# A minibinder against 2-C-methyl-D-erythritol 4-phosphate cytidylyltransferase

The starting design is a 64-residue minibinder with an N-terminal strand, a loop and two helices. Its strand pairs with two strands of the target, 2-C-methyl-D-erythritol 4-phosphate cytidylyltransferase from Geodia barretti. All structures and binding changes described here are computational predictions, not observations.

Target sequence: MGGVDKTFAPLLGIPLIAHTLGRFESSPVIGEIVLVLAPDSVEHGRTLVAERGYKKVTQVCAGGERRQDSVRHGLHALTPCDLVMVHDGARPCVDSAMLERAARTAGEHGATVAGMPVKDTIKRVAADLVIEDTPERALLWQAQTPQVFGYDLLVEAHRVIEGDFTDDAAMVESLGNRVRMFEGSYENIKVTTASDLVIAEAFLEQLGLPQSHTRVGIGFDSHPLVPDRRLVLGGVEIPHDHGLEGHSDGDVLVHALMDSLLGAANLGDKGIHFPSSDPRYRDISSLLLLERVATLVKDAGWRVSNVDATMLAQTPRLGPFIQAMRERSATALGISPDRVSIKATTTDHLGFVGRSEGIAVCAVACIVSNGPGAN

Starting binder: MILLRLRPEFYRGNNEKFRPAIYRVLRPIIKYRIKEEGVEDEEEYKKAFKELYKELKSRYRLRE

Folding the sequences together gives this model.
């Protein structure tokens, strides 16, 4: 598989790099951010920064051929300072406590690197994979970022040192400087593969930054069955000698879904948004109105998680049409049909439903907040 | 890659001991260069240390 630009890959609906930048933008520890990207991505990065309003980002600049060249380019773009922190853009799970530990440790010791003790036994191998030895695990740590150094020290290191290094700490160590580890976290992974994206999403949800909130809404609607009208439910026309009277196309299932979503988002009911007195909505397909409700919910900062509806109808039999109703409703909502449950039952001949005077629907919607943004 | 400037109030505290912390970072640089050039004399090390510190003091604009 060819290279994938993981920097902008969506993570909980937001580009990976936006999560990372947001951590620094909101942190009181950080005064200035310089973003270093592949040359082809610099303009995309500038657009992202402008759209999300990162005020601490002072430059977006092009990297080089090696990681260390990209760091060097960023160092020259950063305002000279006492201490500089270097962080992988692909580590979105860095948290506020870790940034504070990094600053304190660097203030006390001058040079520090986030990391964690290795969990697995490490084997040193030859090129043919024959095991040469097993280092003592108790003394082995996984290096992460952030890494913090004296600004002038790191600039000098990049200027004088030849050869390839996997991190900035190794360059500083080669000058004879002491570098102290500080505790990172096992959740502070670097996203390098598609599976790492899934793992990072799980960690971001667990960290609760920002908090995801769930809301539930209910909707109820009923319409009389009248002769000489088409019966439309869930956007599906059903053969029957009676149809539903009502505003728009009379689709009582979609109307209940609309109200459940509007209720979950605390946006009132469908009458507020689509008044029967407004000629723009006369004879309109209710599925188009549902699409507009989904947009209203999204614009209010929510996404639809799932819906569940029960149609109360004595006649006609609705079972053969339920799958089509699910698919059309899911399309209008922009979610998988797996997240749309539609059921039908009779009332055993009781009440107006049982006398085939009308059809009623009760619906429930669950929505989840869209997650973090710059604010 | 992301490069970040830290705000001084979050690592210096409310005292003036940050100068000693910077000093601790600078000593290994001097020792490395002395080792590279084969200087074993402690007095030459101290002299080189004072010269590097003087240069960095000027660069950081650390004035009286």
């Amino acid at each position: 598989m060819g290279g994938v630009d993981k920097t902008f890959a969506p993570l909980l609906g937001i580009p990976l790099i936006a999560h990372t930048l947001g951590r620094f933008e909101s942190s009181p520890v950080i005064g200035e951010i310089v973003l270093v990207l592949a040359p082809d991505s610099v303009e995309h990065g500038r657009t992202l920064v402008a759209e999300r309003g990162y005020k601490k980002v002072t430059q977006v600049c092009a990297g080089g051929e090696r990681r260390q060249d990209s760091v060097r380019h960023g160092l020259h773009a950063l305002t000279p300072c006492d201490l500089v922190m270097v962080h992988d853009g692909a580590r979105p799970c860095v948290d506020s406590a870790m940034l504070e530990r990094a600053a304190r440790t660097a203030g006390e010791h001058g040079a520090t690197v986030a990391g964690m003790p290795v969990k697995d036994t490490i084997k040193r191998v030859a090129a043919d994979l024959v095991i040469e030895d097993t280092p003592e695990r108790a003394l082995l740590w996984q290096a992460q970022t952030p890494q913090v150094f004296g600004y002038d020290l790191l600039v000098e290191a990049h200027r004088v040192i030849e050869g390839d290094f996997t991190d900035d700490a190794a360059m500083v160590e080669s000058l004879g400087n002491r570098v102290r580890m500080f505790e990172g976290s096992y959740e502070n992974i670097k996203v390098t593969t598609a599976s790492d994206l899934v793992i990072a999403e799980a960690f971001l949800e667990q960290l609760g930054l920002p908090q995801s909130h769930t809301r539930v809404g209910i909707g109820f609607d009923s319409h009389p069955l009248v002769p000489d009208r088409r019966l439309v439910l869930g956007g599906v026309e059903i053969p029957h000698d009676h149809g539903l009277e009502g505003h728009s196309d009379g689709d009582v299932l979609v109307h209940a879904l609309m109200d459940s979503l509007l209720g979950a988002a605390n946006l009132g009911d469908k009458g507020i948004h689509f008044p029967s007195s407004d000629p723009r909505y006369r004879d309109i397909s209710s599925l188009l109105l549902l699409e507009r409700v989904a947009t209203l919910v999204k614009d209010a900062g929510w996404r639809v998680s799932n819906v569940d509806a029960t149609m109360l109808a004595q006649t006609p039999r609705l079972g053969p049409f339920i799958q089509a109703m699910r698919e059309r409703s899911a399309t209008a909502l922009g979610i998988s049909p797996d997240r749309v449950s539609i059921k039908a039952t009779t009332t055993d001949h009781l009440g107006f439903v049982g006398r085939s005077e009308g059809i009623a629907v009760c619906a429930v919607a669950c929505i989840v907040s869209n997650g973090p943004g710059a604010n | 890659m992301i490069l970040l400037r830290l705000r001084p109030e979050f690592y210096r505290g409310n005292n003036e001991k940050f100068r000693p912390a910077i000093y601790r970072v600078l000593r290994p640089i001097i020792k490395y260069r002395i080792k590279e050039e084969g200087v074993e004399d402690e007095e030459e090390y101290k002299k080189a240390f004072k010269e590097l510190y003087k240069e960095l003091k000027s660069r950081y604009r650390l004035r009286e």

Binder residues M1 to L6 lie among largely hydrophobic target side chains, while R5 forms a salt bridge with target E32. The binder's Y11, R12, F18 and Y60 gather around target D82, and its first helix passes target G110, L153 and L175. This design is the first reference, and a variant replaces the reference only by outranking it.

## P28I and Y32R

Together, P28I and Y32R come out level in the prediction. The pose shifts, and binder position 28 moves from target N177 to L175. Position 32 trades packing against target L175 for a salt bridge with E162, with no net benefit.

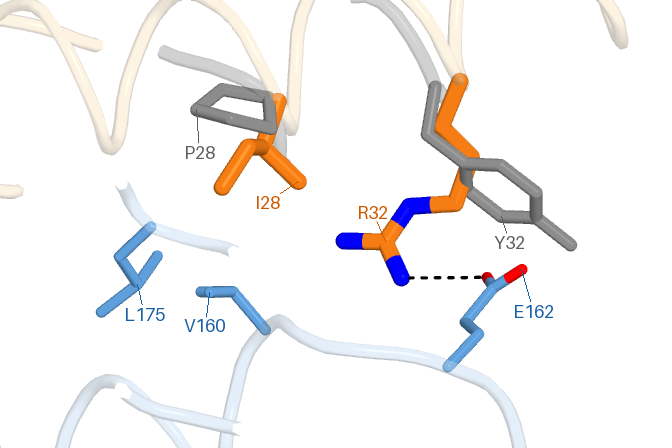
P28I and Y32R near target V160, E162 and L175, with old side chains gray, new ones orange and target residues blue. In every panel, a dashed line is a polar contact in that particular model; the discussion ignores those that don't recur across predictions.

## F18L

F18L is computed to be neutral. The smaller leucine only grazes target D82, which also loses its hydrogen bond from binder Y11 and its salt bridge with R12. These polar links appear dispensable here.

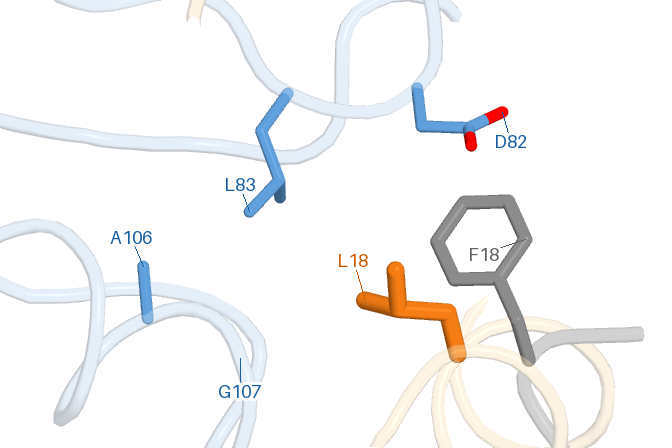
F18L beside target D82, L83, A106 and G107.

## P28L

P28L is expected neither to help nor to hurt. Proline rests against target N177, whereas leucine finds no lasting partner, suggesting that this contact contributes little.

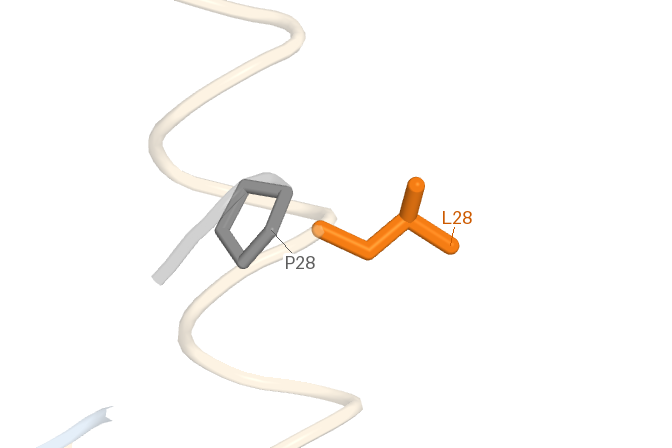
P28L, with the old binder overlaid on the new pose.

## L3M and F10V

The variant with L3M and F10V ties with the reference by the score. Methionine keeps leucine's contacts with target V71, G74, L75 and V86, while valine retains target V29 but loses P28. The binder shifts and gains a salt bridge from R27 to target E156, which may offset losses.

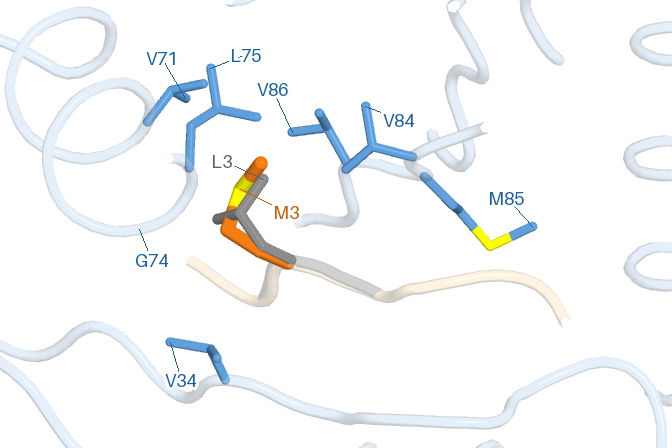
L3M among target V34, V71, G74, L75 and V86.

## R33S

R33S leaves the prediction about unchanged. Serine gives up the salt bridge to target E156, but in the shifted pose binder L6 gains a backbone hydrogen bond with target L83, possibly in compensation.

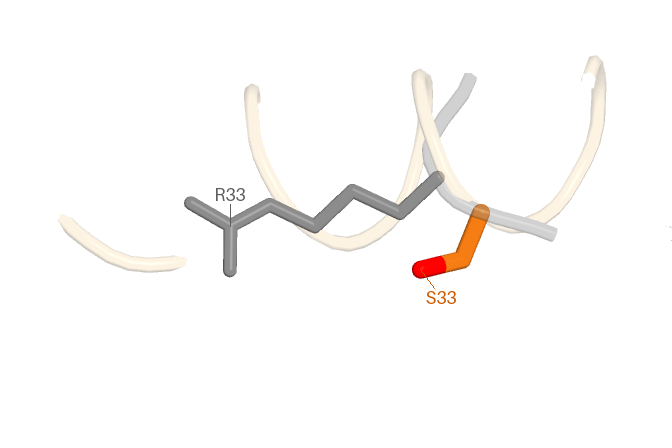
R33S, with the old binder superimposed on the new pose.

## I2L and L3I

The exchange of isomers in I2L and L3I is computed to make little difference. Binder L2 leaves target G89 and reaches L21 and I33, while binder I3 keeps the same neighbors. Both preserve the strand's backbone pairing.

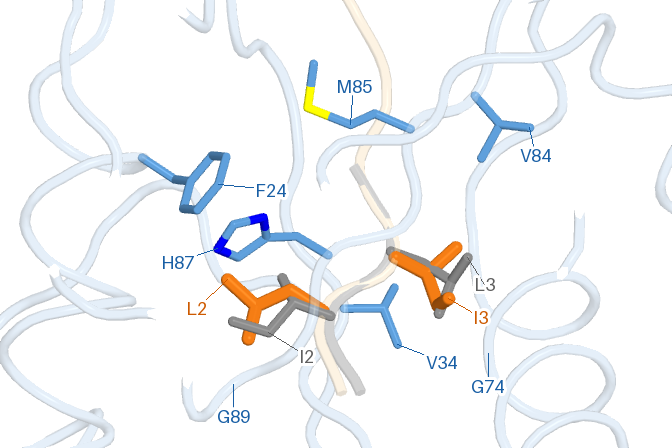
I2L and L3I with target F24, V34, G74, M85 and H87.

## R7Y

R7Y comes out behind in the prediction. Arginine hydrogen-bonds to the backbone of target V29 and I30, just beyond the binder's strand. The tyrosine variant cannot be placed reliably, so its contacts offer no explanation.

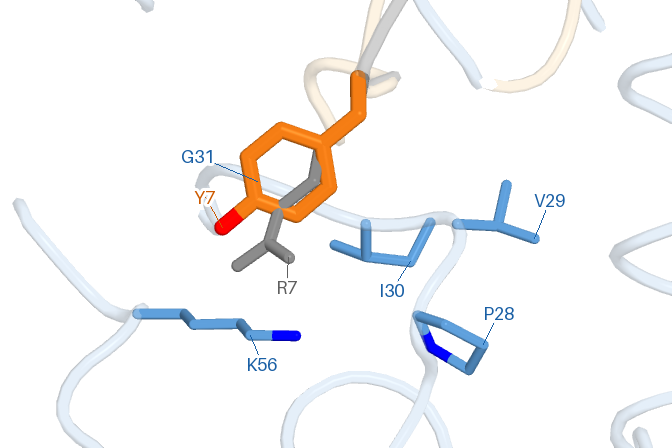
R7Y near target V29, I30, G31 and K56.

## R59S

By the score, R59S is equivalent to the reference. Arginine only brushes target D152, so serine has little to lose. The pose shifts, bringing binder F49 against target V160 and L175.

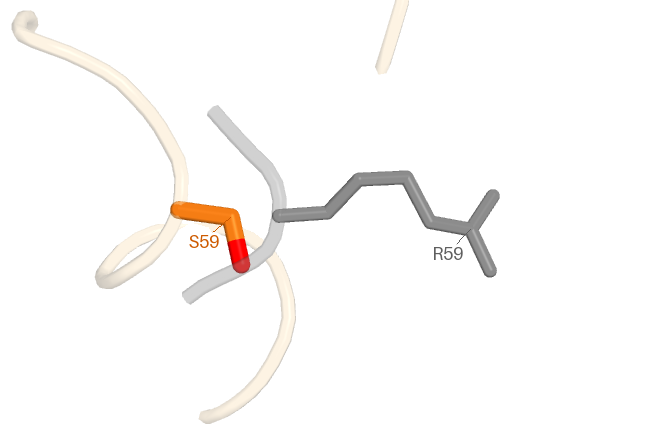
R59S, with the old binder overlaid on the new pose.

## Y11S and Y32V

Combining Y11S with Y32V has essentially no predicted effect. In a shifted pose, serine still touches target D82 and L83 but lacks tyrosine's hydrogen bond, and valine loses target L175. Neither aromatic ring seems essential in this design.

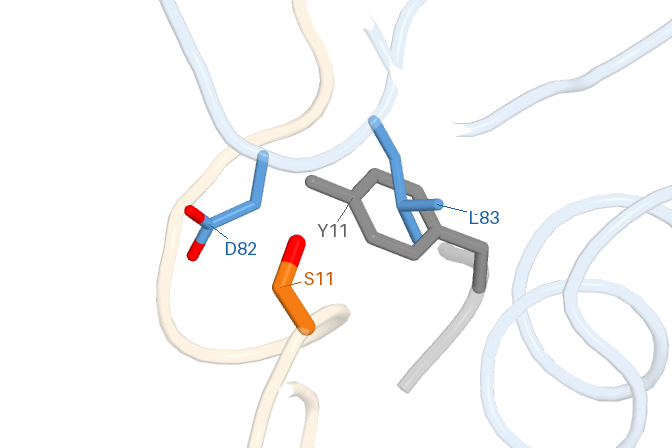
Y11S beside target D82 and L83.

## M1S and Y32S

M1S with Y32S comes out even in the prediction. Binder S1 loses packing against target R67, V71, H87 and D88 but keeps the backbone hydrogen bond to V36, and binder S32 has no stable contact. At position 1, the backbone may matter more than the side chain. The starting design remains the reference.

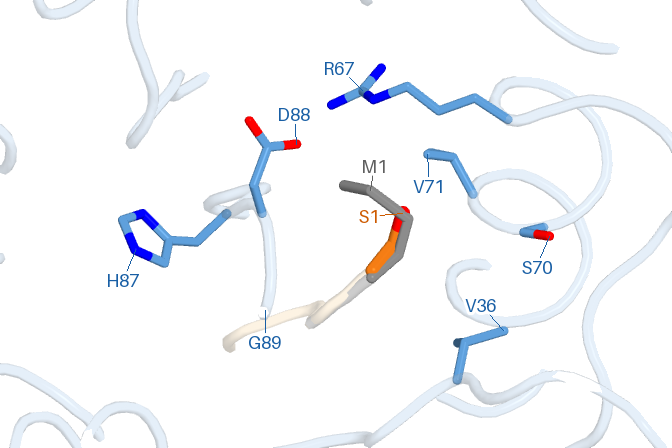
M1S among target V36, R67, V71, H87 and D88.

## V25N

V25N is computed to be favorable and becomes the reference. Valine merely rests on target G110, whereas asparagine hydrogen-bonds to target N177 and the backbone of H109, and packs against L153. An amide can both donate and accept hydrogen bonds, which probably suits these polar groups. Binder F18, A21 and P28 also gain contacts along the same helix.

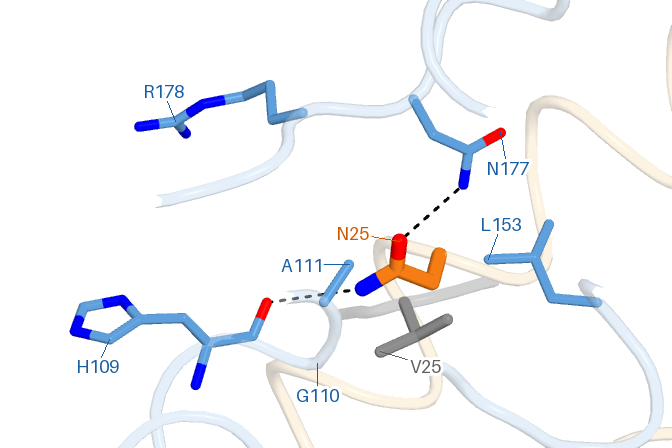
V25N with target H109, G110, L153 and N177.

## R63E

Added to V25N, R63E comes out far ahead in the prediction and is carried forward. Arginine hydrogen-bonds to the backbone of target P80 and C81, yet glutamate has no persistent partner. Elsewhere, binder N25 gains a hydrogen bond to the backbone of target G110 while losing its backbone bond to N177, and binder I29 and Y60 engage target D152. Releasing the tail may let the helices settle better, but the contacts do not clearly explain so large a gain.

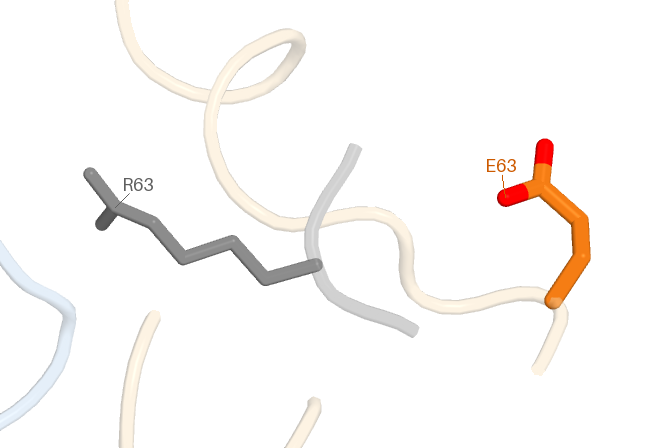
R63E, with the old binder superimposed on the new pose.

## L4I

L4I is markedly inferior to the new reference by the score. Isoleucine keeps the backbone bond with target M85 and contacts with F24 and I30, but loses I33. Binder I2 also loses target F24. Branching next to the backbone probably fits this hydrophobic site less well than leucine's more distant fork.

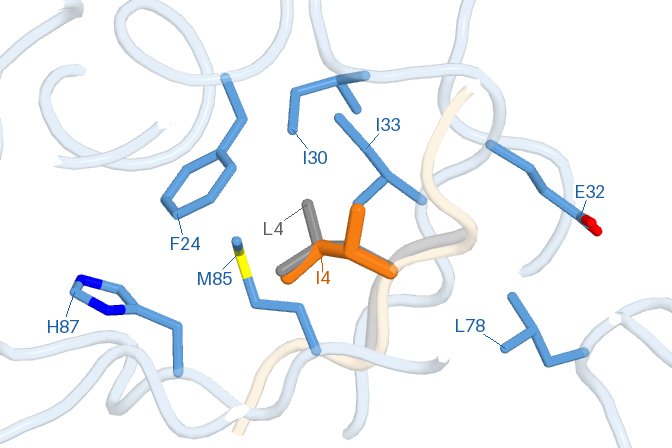
L4I among target F24, I30, I33 and M85.

## Y11P and I22A

Y11P with I22A is expected to hurt greatly. Proline loses tyrosine's contacts with target D82 and L83, and alanine loses a marginal contact with L83. Binder R12 and F18 also let go of target D82. Since serine is tolerated at position 11 in an earlier variant, proline's backbone constraint is a plausible cause, although I22A cannot be excluded.

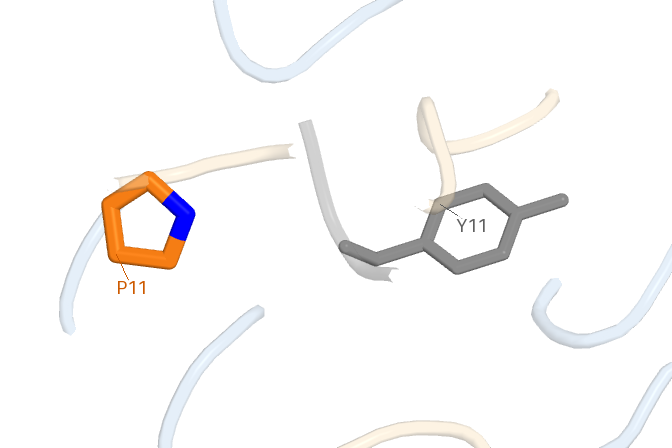
Y11P, with the old binder overlaid on the new pose.

## F10L

F10L is computed to be strongly unfavorable. Leucine keeps target V29 but exchanges target P28 for E100 and A103. Aromatic rings often pack well against proline, yet F10V loses the same contact without penalty alongside L3M in the starting design. That loss alone therefore does not explain the result.

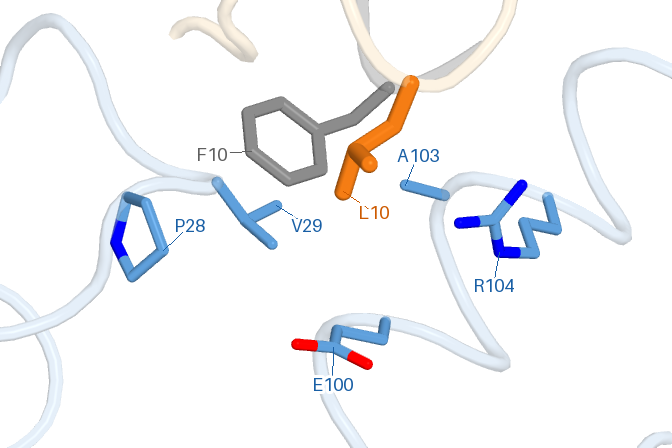
F10L near target P28, V29, E100 and A103.

## L3V and R7L

L3V and R7L together come out far behind in the prediction. Valine no longer reaches target V71 and V86, which leucine, isoleucine and methionine all contact. Binder L7 keeps the backbone bond with target V29 but loses arginine's hydrogen bond to I30. An underfilled pocket, the missing bond or both may be responsible.

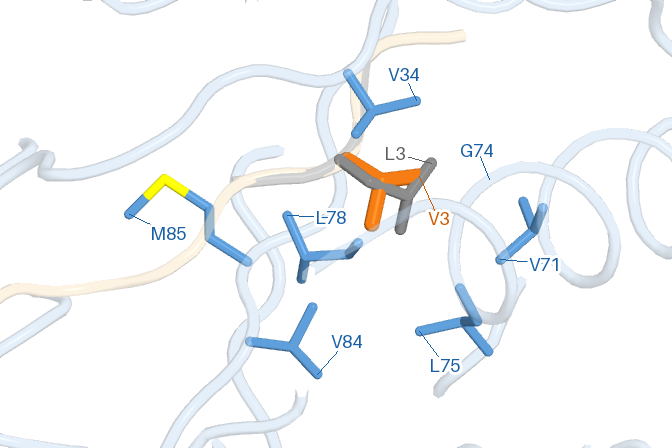
L3V among target V34, V71, G74 and L75.

## I2L and Y32H

The variant with I2L and Y32H is superior by the score and becomes the reference. Binder L2 trades target I17, T20 and G89 for L21 and I33, keeping F24. Histidine retains target V160 and loses L175. Leucine's more uniformly hydrophobic surroundings may help, but I2L is neutral when paired with L3I, and neither substitution is tested alone.

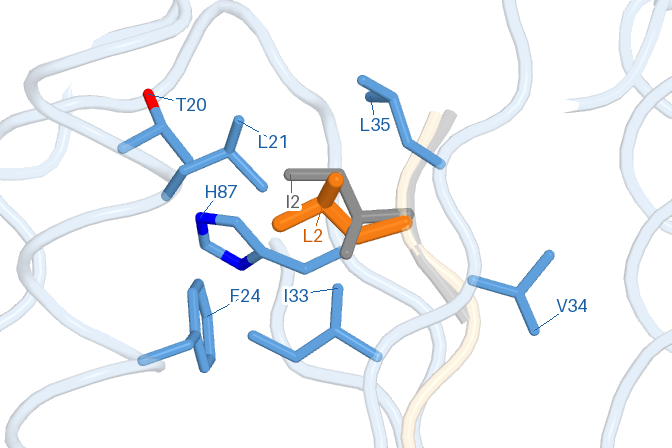
I2L with target T20, L21, F24, I33 and H87.

## The final design

This last variant is the best overall. It carries I2L, V25N, Y32H and R63E, comes out far ahead of the start in the prediction, and has a confidently modelled interface.

Final binder: MLLLRLRPEFYRGNNEKFRPAIYRNLRPIIKHRIKEEGVEDEEEYKKAFKELYKELKSRYRLEE

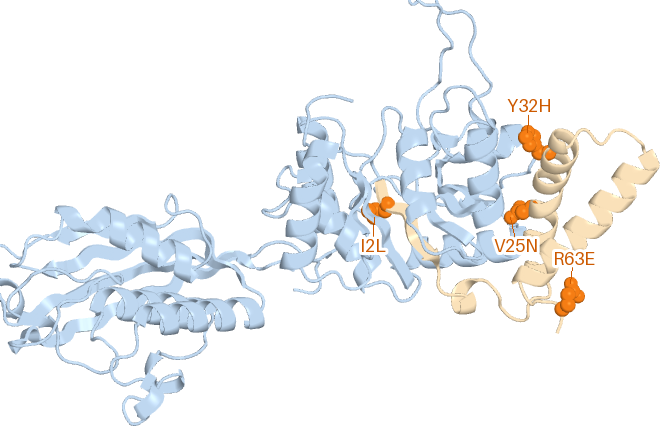
The final complex, with the target pale blue, the binder pale orange and the substituted side chains as orange spheres.

## What this target wants from a binder

The predictions favor a paired N-terminal strand with closely fitted hydrophobic side chains. Binder position 4 prefers leucine to isoleucine, position 2 accepts either, and position 3 accepts leucine, isoleucine or methionine, all long enough to reach target V71 and V86. In the binder's loop, R7 and F10 are best retained.

Beyond the loop, the predictions favor asparagine at position 25, hydrogen-bonding to target G110 and N177, and glutamate over arginine at position 63. Positions 1, 18, 28, 32, 33 and 59 tolerate the substitutions tried. The changes to avoid, by the same predictions, are L4I, R7Y and F10L, along with the pairs Y11P with I22A and L3V with R7L.